# Editing a minibinder against a cysteine methyltransferase

The binder covers two neighboring features of a cysteine methyltransferase from a Chloroflexota bacterium: a loop carrying glutamine, threonine and two tryptophans, and a helix presenting hydrophobic side chains beside a glutamate.

Target sequence: MLCRLYHVRFVVSTPFAGVYAIVARIPLGKVTTYGAIARVIVVPRGARGVGWAMAHCPQTIPWWRVVSANGRITAPDAIVQEEILRGEGVPMRAVGVVHMMDAFWLPLLD

Starting binder, 90 residues: NVITDEDLAGEGGGANGPHWKRLVKLVMDEAMAKLKKKPGKEFSNEELRELVAEILRRYAPKYSPASFENALTYFHAKVKIALREWKAAQ

Co-folded model of the target and the binder:
Amino acid sequence: MLCRLYHVRFVVSTPFAGVYAIVARIPLGKVTTYGAIARVIVVPRGARGVGWAMAHCPQTIPWWRVVSANGRITAPDAIVQEEILRGEGVPMRAVGVVHMMDAFWLPLLD
Amino acid sequence: NVITDEDLAGEGGGANGPHWKRLVKLVMDEAMAKLKKKPGKEFSNEELRELVAEILRRYAPKYSPASFENALTYFHAKVKIALREWKAAQ
């Protein structure tokens, strides 16, 4: 899996296409973390590499459904991200902090 | 692949891409211009979403259903925040 993913992404395109494919599959009302994605898609630098991929992501995928560990919203447009998540019914346990027990979605490879 | 070859071409990817920036300007300028014409009206979430959807259909008519829905989600939230901030400044 890891060698195949690495070679396919490096030969065809950037290594981040797998990250974006997972993000596109996060259900409405759910979130995942940079670390959880890094556990199923191998990119350089693990969760930091996933963060870099998200900084370059297409804005037509549900990028707002990716949060930091423990549910923290740390993206540059955090106010918009929180507004979207609340509108999707994602529970919060504090301002800018998702209630992960109820909202977490575990990414899996197809 | 939903995650696009345009990202992989390296031009205009992410939030700083010229196509996305142009779309943001067009949608936000028109939405806010229309909303500011009725400053005393309280718009429901449904009304704001439909306004944004009408505008987005004109500027992004070839988006896939998934891309359209995701863009609509973003712009609906951005308009709600912008309207709230504008009303608070009045």
């Amino acid at each position: 899996m890891l060698c195949r993913l690495y070679h396919v992404r490096f030969v065809v395109s950037t290594p981040f296409a797998g990250v974006y494919a997972i993000v596109a599959r996060i259900p409405l009302g759910k979130v995942t973390t940079y670390g959880a994605i890094a556990r199923v898609i191998v990119v350089p630098r693990g969760a930091r590499g996933v963060g870099w991929a998200m900084a370059h992501c297409p804005q037509t995928i549900p990028w707002w459904r990716v949060v930091s560990a423990n549910g923290r919203i740390t993206a540059p447009d955090a106010i918009v991200q929180e507004e979207i998540l609340r509108g999707e019914g994602v529970p919060m346990r504090a301002v800018g902090v998702v209630h992960m027990m109820d909202a977490f979605w575990l990414p899996l490879l197809d | 692949n939903v995650i696009t070859d345009e990202d992989l071409a390296g031009e205009g990817g992410g939030a700083n891409g010229p196509h996305w920036k142009r779309l943001v300007k067009l949608v936000m300028d028109e939405a806010m211009a229309k909303l500011k014409k009725k400053p005393g009206k309280e718009f429901s979430n449904e009304e704001l979403r439909e306004l944004v959807a009408e505008i987005l259909r004109r500027y992004a008519p070839k988006y896939s259903p998934a891309s359209f829905e995701n863009a609509l989600t973003y712009f609906h939230a951005k308009v709600k925040i912008a309207l709230r901030e504008w009303k608070a400044a009045q």

Nothing here is measured in an experiment; all structures and outcomes are computed.

Initially, binder A15, W20, Y63, S67 and N70 meet the target loop around Q59 and T60. Further along binder helix 4, T73, Y74, A77, K80, I81 and R84 cover target W63, W64, I79, V80, E83 and I84. Each design is made from the incumbent, the best binder so far, and its edits carry forward only if it takes over that role.

## Design 1

Would I to Y at position 3, A to N at 15, K to W at 80 and I to Y at 81 change binding?

Prediction: Yes, it becomes far weaker. Binder K80 gives up its salt bridge to target E83, and two large aromatics may crowd the target helix. The binder cannot be placed reliably, so no single edit can be blamed.

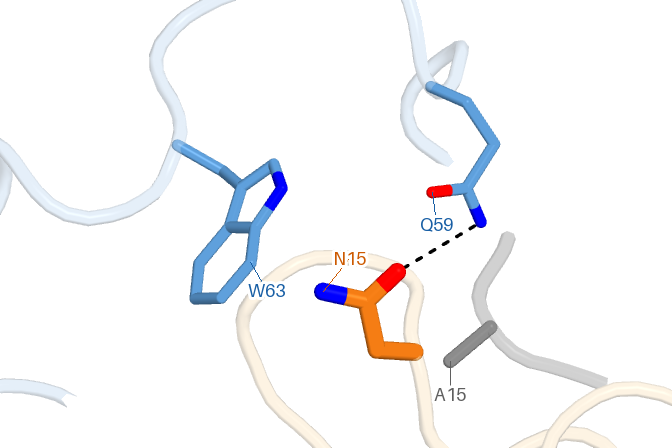
A to N at position 15 near target Q59 and W63, with the old side chain gray, the new orange and target residues blue. The close-ups each come from a single predicted structure, whose polar contacts are dashed; the text counts only contacts that most of the models share.

## Design 2

True or false: A to H at position 15 with A to G at 77 weakens binding.

Prediction: True, greatly. Binder H15 hydrogen-bonds to target A55 and Q59, but G77 only grazes target E83 and I84, where alanine nestled, and the binder shifts. Glycine may cost both packing and helix stability, though its effect is not isolated.

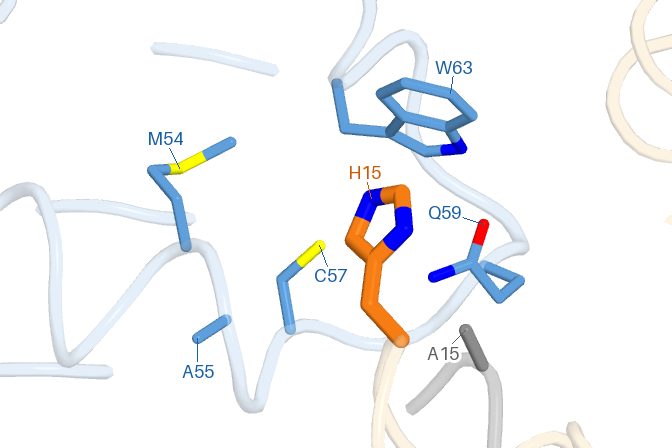
A to H at position 15 near target A55, Q59 and W63.

## Design 3

Does G to Y at position 14, with T to L at 73, A to R at 77 and I to Y at 81, give a poorer binder?

Prediction: Yes, far poorer, with no dependable bound arrangement. Three edits enlarge helix 4 side chains already resting against the target, so crowding is plausible.

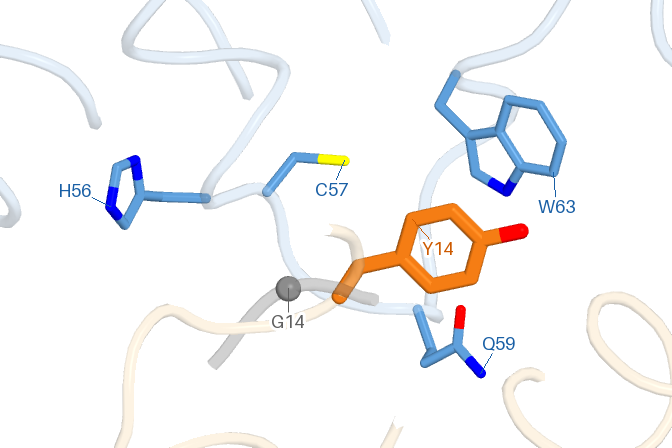
G to Y at position 14 near target H56, C57 and Q59.

## Design 4

True or false: with D to Q at position 5 and E to K at 54, the binder holds less tightly.

Prediction: False; it binds more tightly and becomes the incumbent. These positions, in helices 1 and 3, make no lasting target contact before or after. The binder shifts, and its A15 loosens from target Q59. Net charge becomes more positive, but the contacts do not explain the gain.

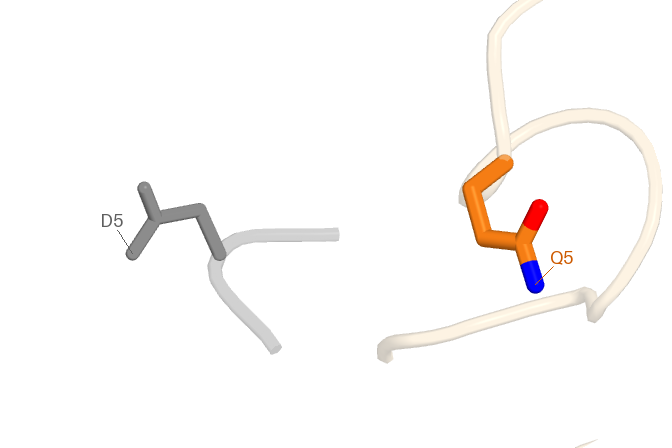
D to Q at position 5, with the old binder overlaid on the new pose and no target residue near enough to draw.

## Design 5

Would A to V at position 77 raise or lower binding?

Prediction: Most likely neither. Valine keeps alanine's contacts with target E83 and I84 and adds V80, while binder I3 reaches target Y20. The site seems to accept a slightly larger hydrophobic group without rewarding it.

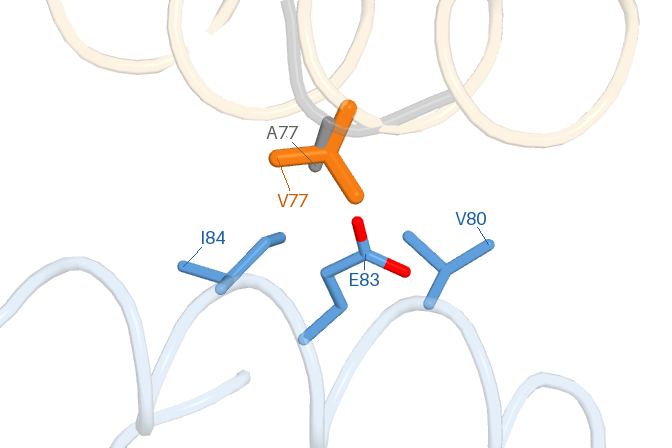
A to V at position 77 near target V80, E83 and I84.

## Design 6

Would I to M at position 81 strengthen the grip?

Prediction: No, it weakens it. Isoleucine lies against target I79, V80 and E83, whereas methionine keeps only E83. Binder E11 also leaves target P58. A compact, branched side chain probably fits this hydrophobic patch better than a flexible one.

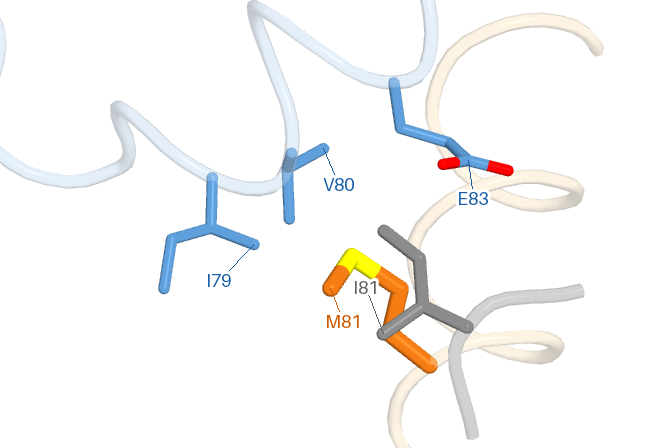
I to M at position 81 near target I79, V80 and E83.

## Design 7

Would Y to E at position 74 with A to M at 77 alter binding?

Prediction: Yes, it becomes weaker. Binder E74 hydrogen-bonds to target W63 but loses tyrosine's contact with V80. Binder M77 keeps alanine's partners, yet nearby K80 loses its salt bridge to target E83. Either edit could be responsible.

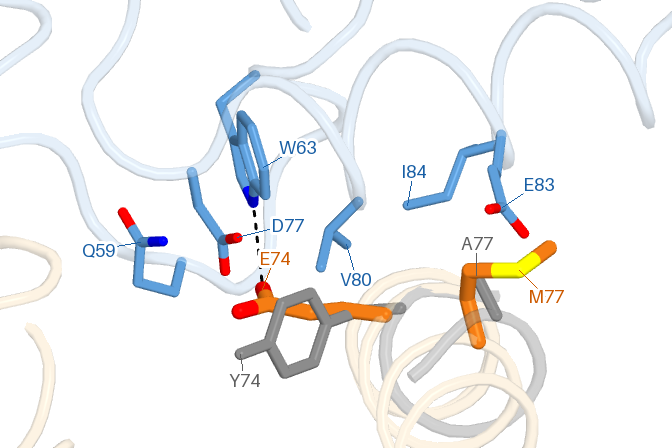
Y to E at position 74 and A to M at 77 near target W63, V80 and E83.

## Design 8

True or false: S to H at position 67 with K to T at 80 makes a weaker binder.

Prediction: False; binding hardly changes. Binder position 67 trades target T60 for Q59, and T80 cannot form the E83 salt bridge. As the binder shifts, its N70 gains hydrogen bonds to the target backbone at Q59 and I61, which may compensate.

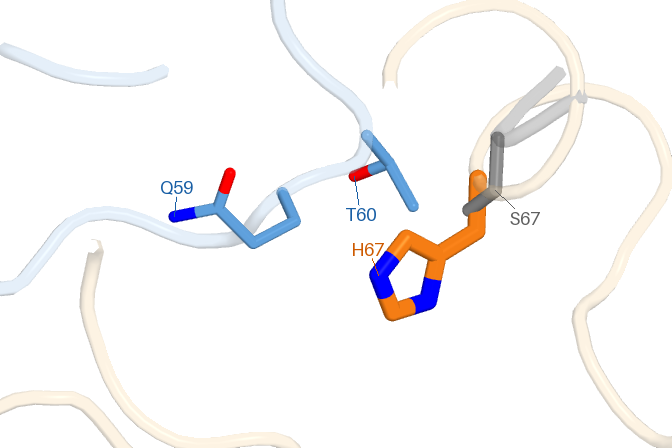
S to H at position 67 near target Q59 and T60.

## Design 9

Is the design with E to D at position 11 and W to F at 20 a poorer binder?

Prediction: Yes, much poorer. The shorter binder D11 loses target P58, F20 still meets target Q59, and the binder moves. Design 8 loses the P58 contact harmlessly, which casts suspicion on the smaller ring without proving it responsible.

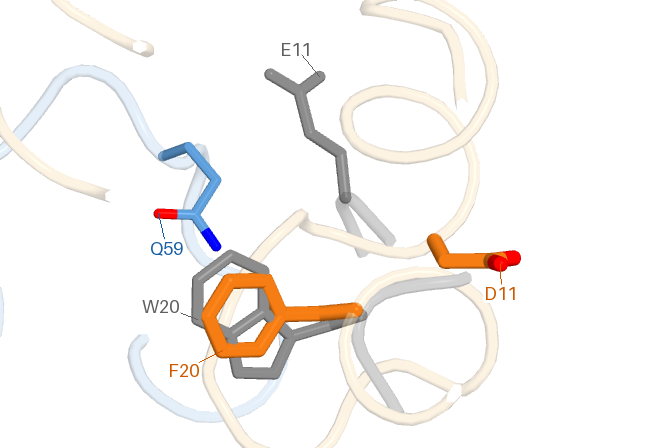
E to D at position 11 and W to F at 20 with target Q59, the old binder overlaid on the new pose.

## Design 10

True or false: A to L at position 71 gives looser binding than the incumbent.

Prediction: False; binding tightens, and this becomes the incumbent. Alanine has no steady partner, but leucine reaches from helix 4 to target T60. Binder L8 joins it there, while E11 leaves target P58. The gain probably comes from enclosing threonine's methyl group in nonpolar side chains.

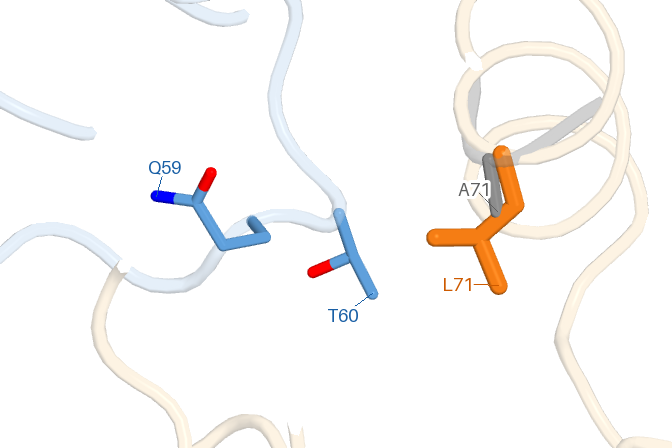
A to L at position 71 near target Q59 and T60.

## Design 11

Would A to P at position 15, K to I at 34, R to K at 58 and Y to L at 63 raise or lower binding?

Prediction: Raise it, most likely, and all four edits carry forward. Where alanine only brushes target Q59, binder P15 rests against A55, H56 and Q59, and binder G13 gains a backbone-to-backbone hydrogen bond with Q59. Binder positions 34 and 58 remain outside the interface, and 63 loses target T60. Proline may stiffen the loop in a useful shape, though its contribution is not isolated.

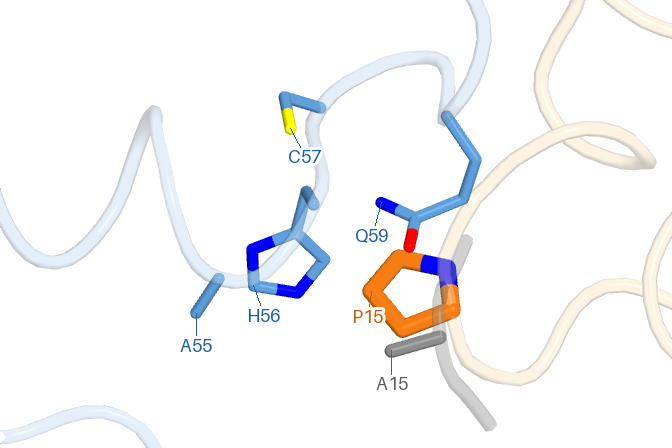
A to P at position 15 near target A55, H56 and Q59.

## Design 12

Would G to H at position 13 with G to I at 14 strengthen the grip?

Prediction: No, it weakens sharply. Binder H13 loses the backbone bond to target Q59 and meets target V12 instead, while I14 finds no steady partner. The loop may need backbone angles that glycine adopts most easily.

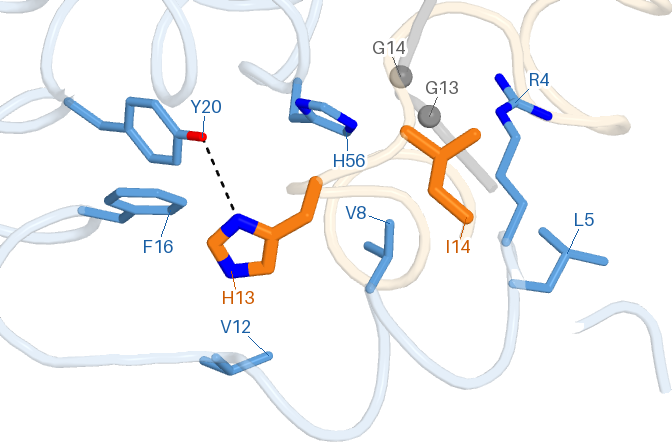
G to H at position 13 and G to I at 14 with target V12, Y20 and H56, the old binder overlaid on the new pose.

## Design 13

Would A to D at position 77 make any difference to binding?

Prediction: Yes, it is far weaker, and no trustworthy complex emerges. Alanine sits against target E83 and I84, so aspartate would probably bury a negative charge beside both another acid and a hydrophobic side chain.

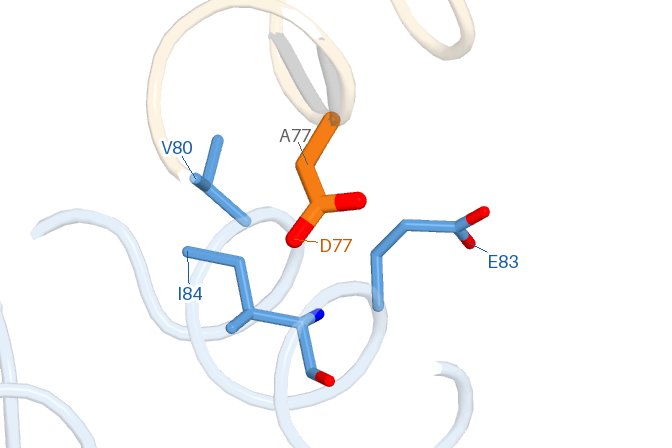
A to D at position 77, overlaid on the earlier pose, near target V80, E83 and I84.

## Design 14

True or false: A to I at position 9 with G to Y at 14 weakens binding.

Prediction: True. Binder I9, like alanine, only skims target P58. Binder Y14 makes fuller contact than glycine, covering target H56, C57 and P58. Added contact evidently need not help, perhaps because replacing glycine strains the loop.

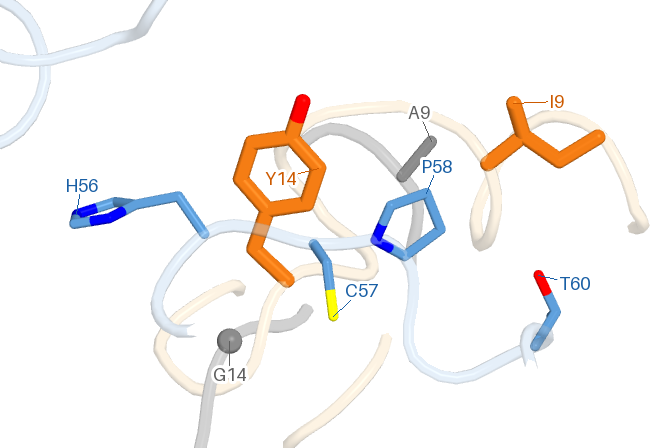
G to Y at position 14 and A to I at 9 near target H56, C57 and P58.

## Design 15

Does L to R at position 8, with N to Q at 70, K to E at 78 and I to L at 81, give a poorer binder?

Prediction: Yes, far poorer, and its placement is uncertain. The edits may disturb binder L8's contact with target T60 and N70's hydrogen bond to that residue's backbone, while putting an acid near target D77. Their effects cannot be separated.

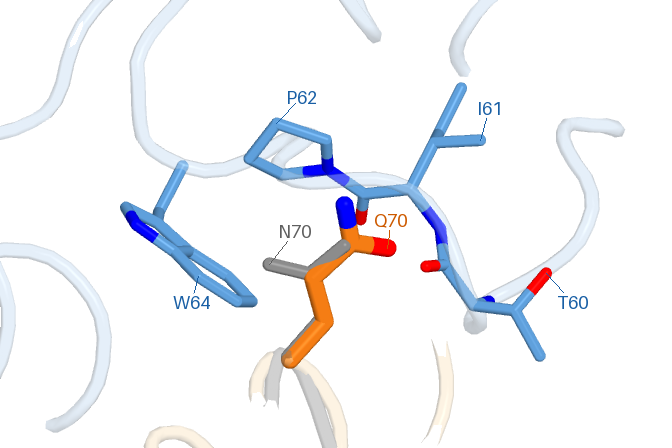
N to Q at position 70, overlaid on the earlier pose, near target T60, P62 and W64.

## Design 16

True or false: P to V at position 15, Y to D at 74, A to V at 77 and R to K at 84 loosen binding.

Prediction: False; binding is roughly equal. Binder V15 and D74 make only glancing contacts, and K84 lacks arginine's salt bridge to target E83. Binder V77 and K78 both gain contact with target V80, possibly offsetting those losses.

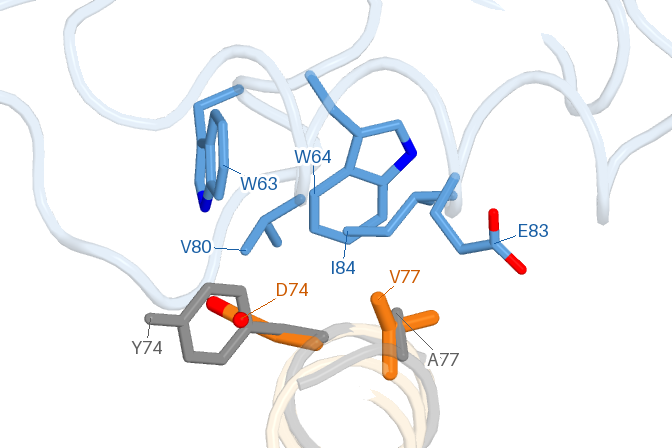
Y to D at position 74 and A to V at 77 near target W63, V80 and I84.

## Design 17

Would I to V at position 81 raise or lower binding?

Prediction: Probably neither. Valine keeps the contacts with target I79, V80 and E83, supporting the inference from methionine that a compact, branched shape suits this patch.

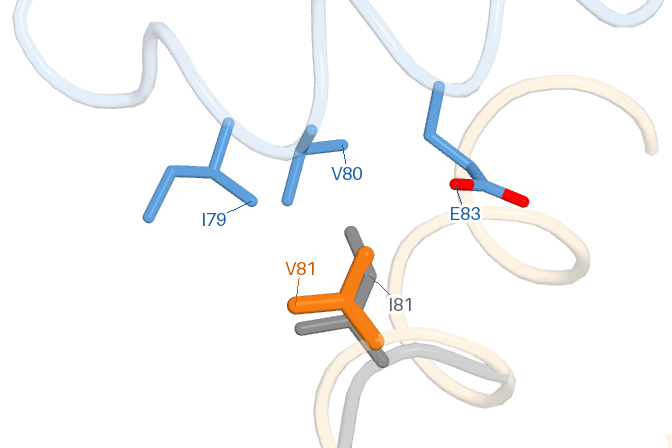
I to V at position 81 near target I79, V80 and E83.

## What this target wants

Design 11 is the best overall, with a confidently modelled interface and far better predicted binding than the start. It combines the edits of designs 4, 10 and 11: Q5, P15, I34, K54, K58, L63 and L71.

Final sequence: NVITQEDLAGEGGGPNGPHWKRLVKLVMDEAMAILKKKPGKEFSNEELRELVAKILRKYAPKLSPASFENLLTYFHAKVKIALREWKAAQ

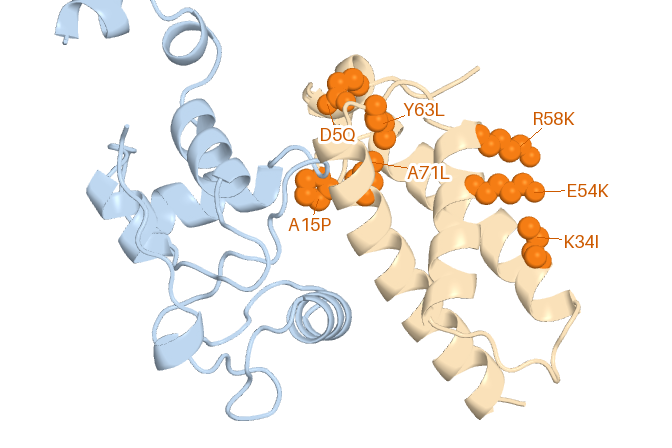
The final complex, with the target pale blue, the binder pale orange and side chains differing from the start as orange spheres.

At the target loop, the predictions favor leucine at binder position 71, joining L8 around target T60. They also favor glycines at binder positions 13 and 14, followed by proline, beside target Q59. Binder W20 and the hydrogen-bonding N70 appear worth keeping, though neither is edited alone.

Against the target helix, the predictions favor small nonpolar alanine or valine at binder position 77 and branched isoleucine or valine at 81. Binder Y74 covers target W63 and V80, and binder K80 and R84 pair with target E83, but each can be replaced in some combination without predicted loss.

The clearest things to avoid are aspartate at 77 and methionine at 81. Bulky replacements for the loop glycines, or several enlargements at once along helix 4, also accompany weaker predicted binding.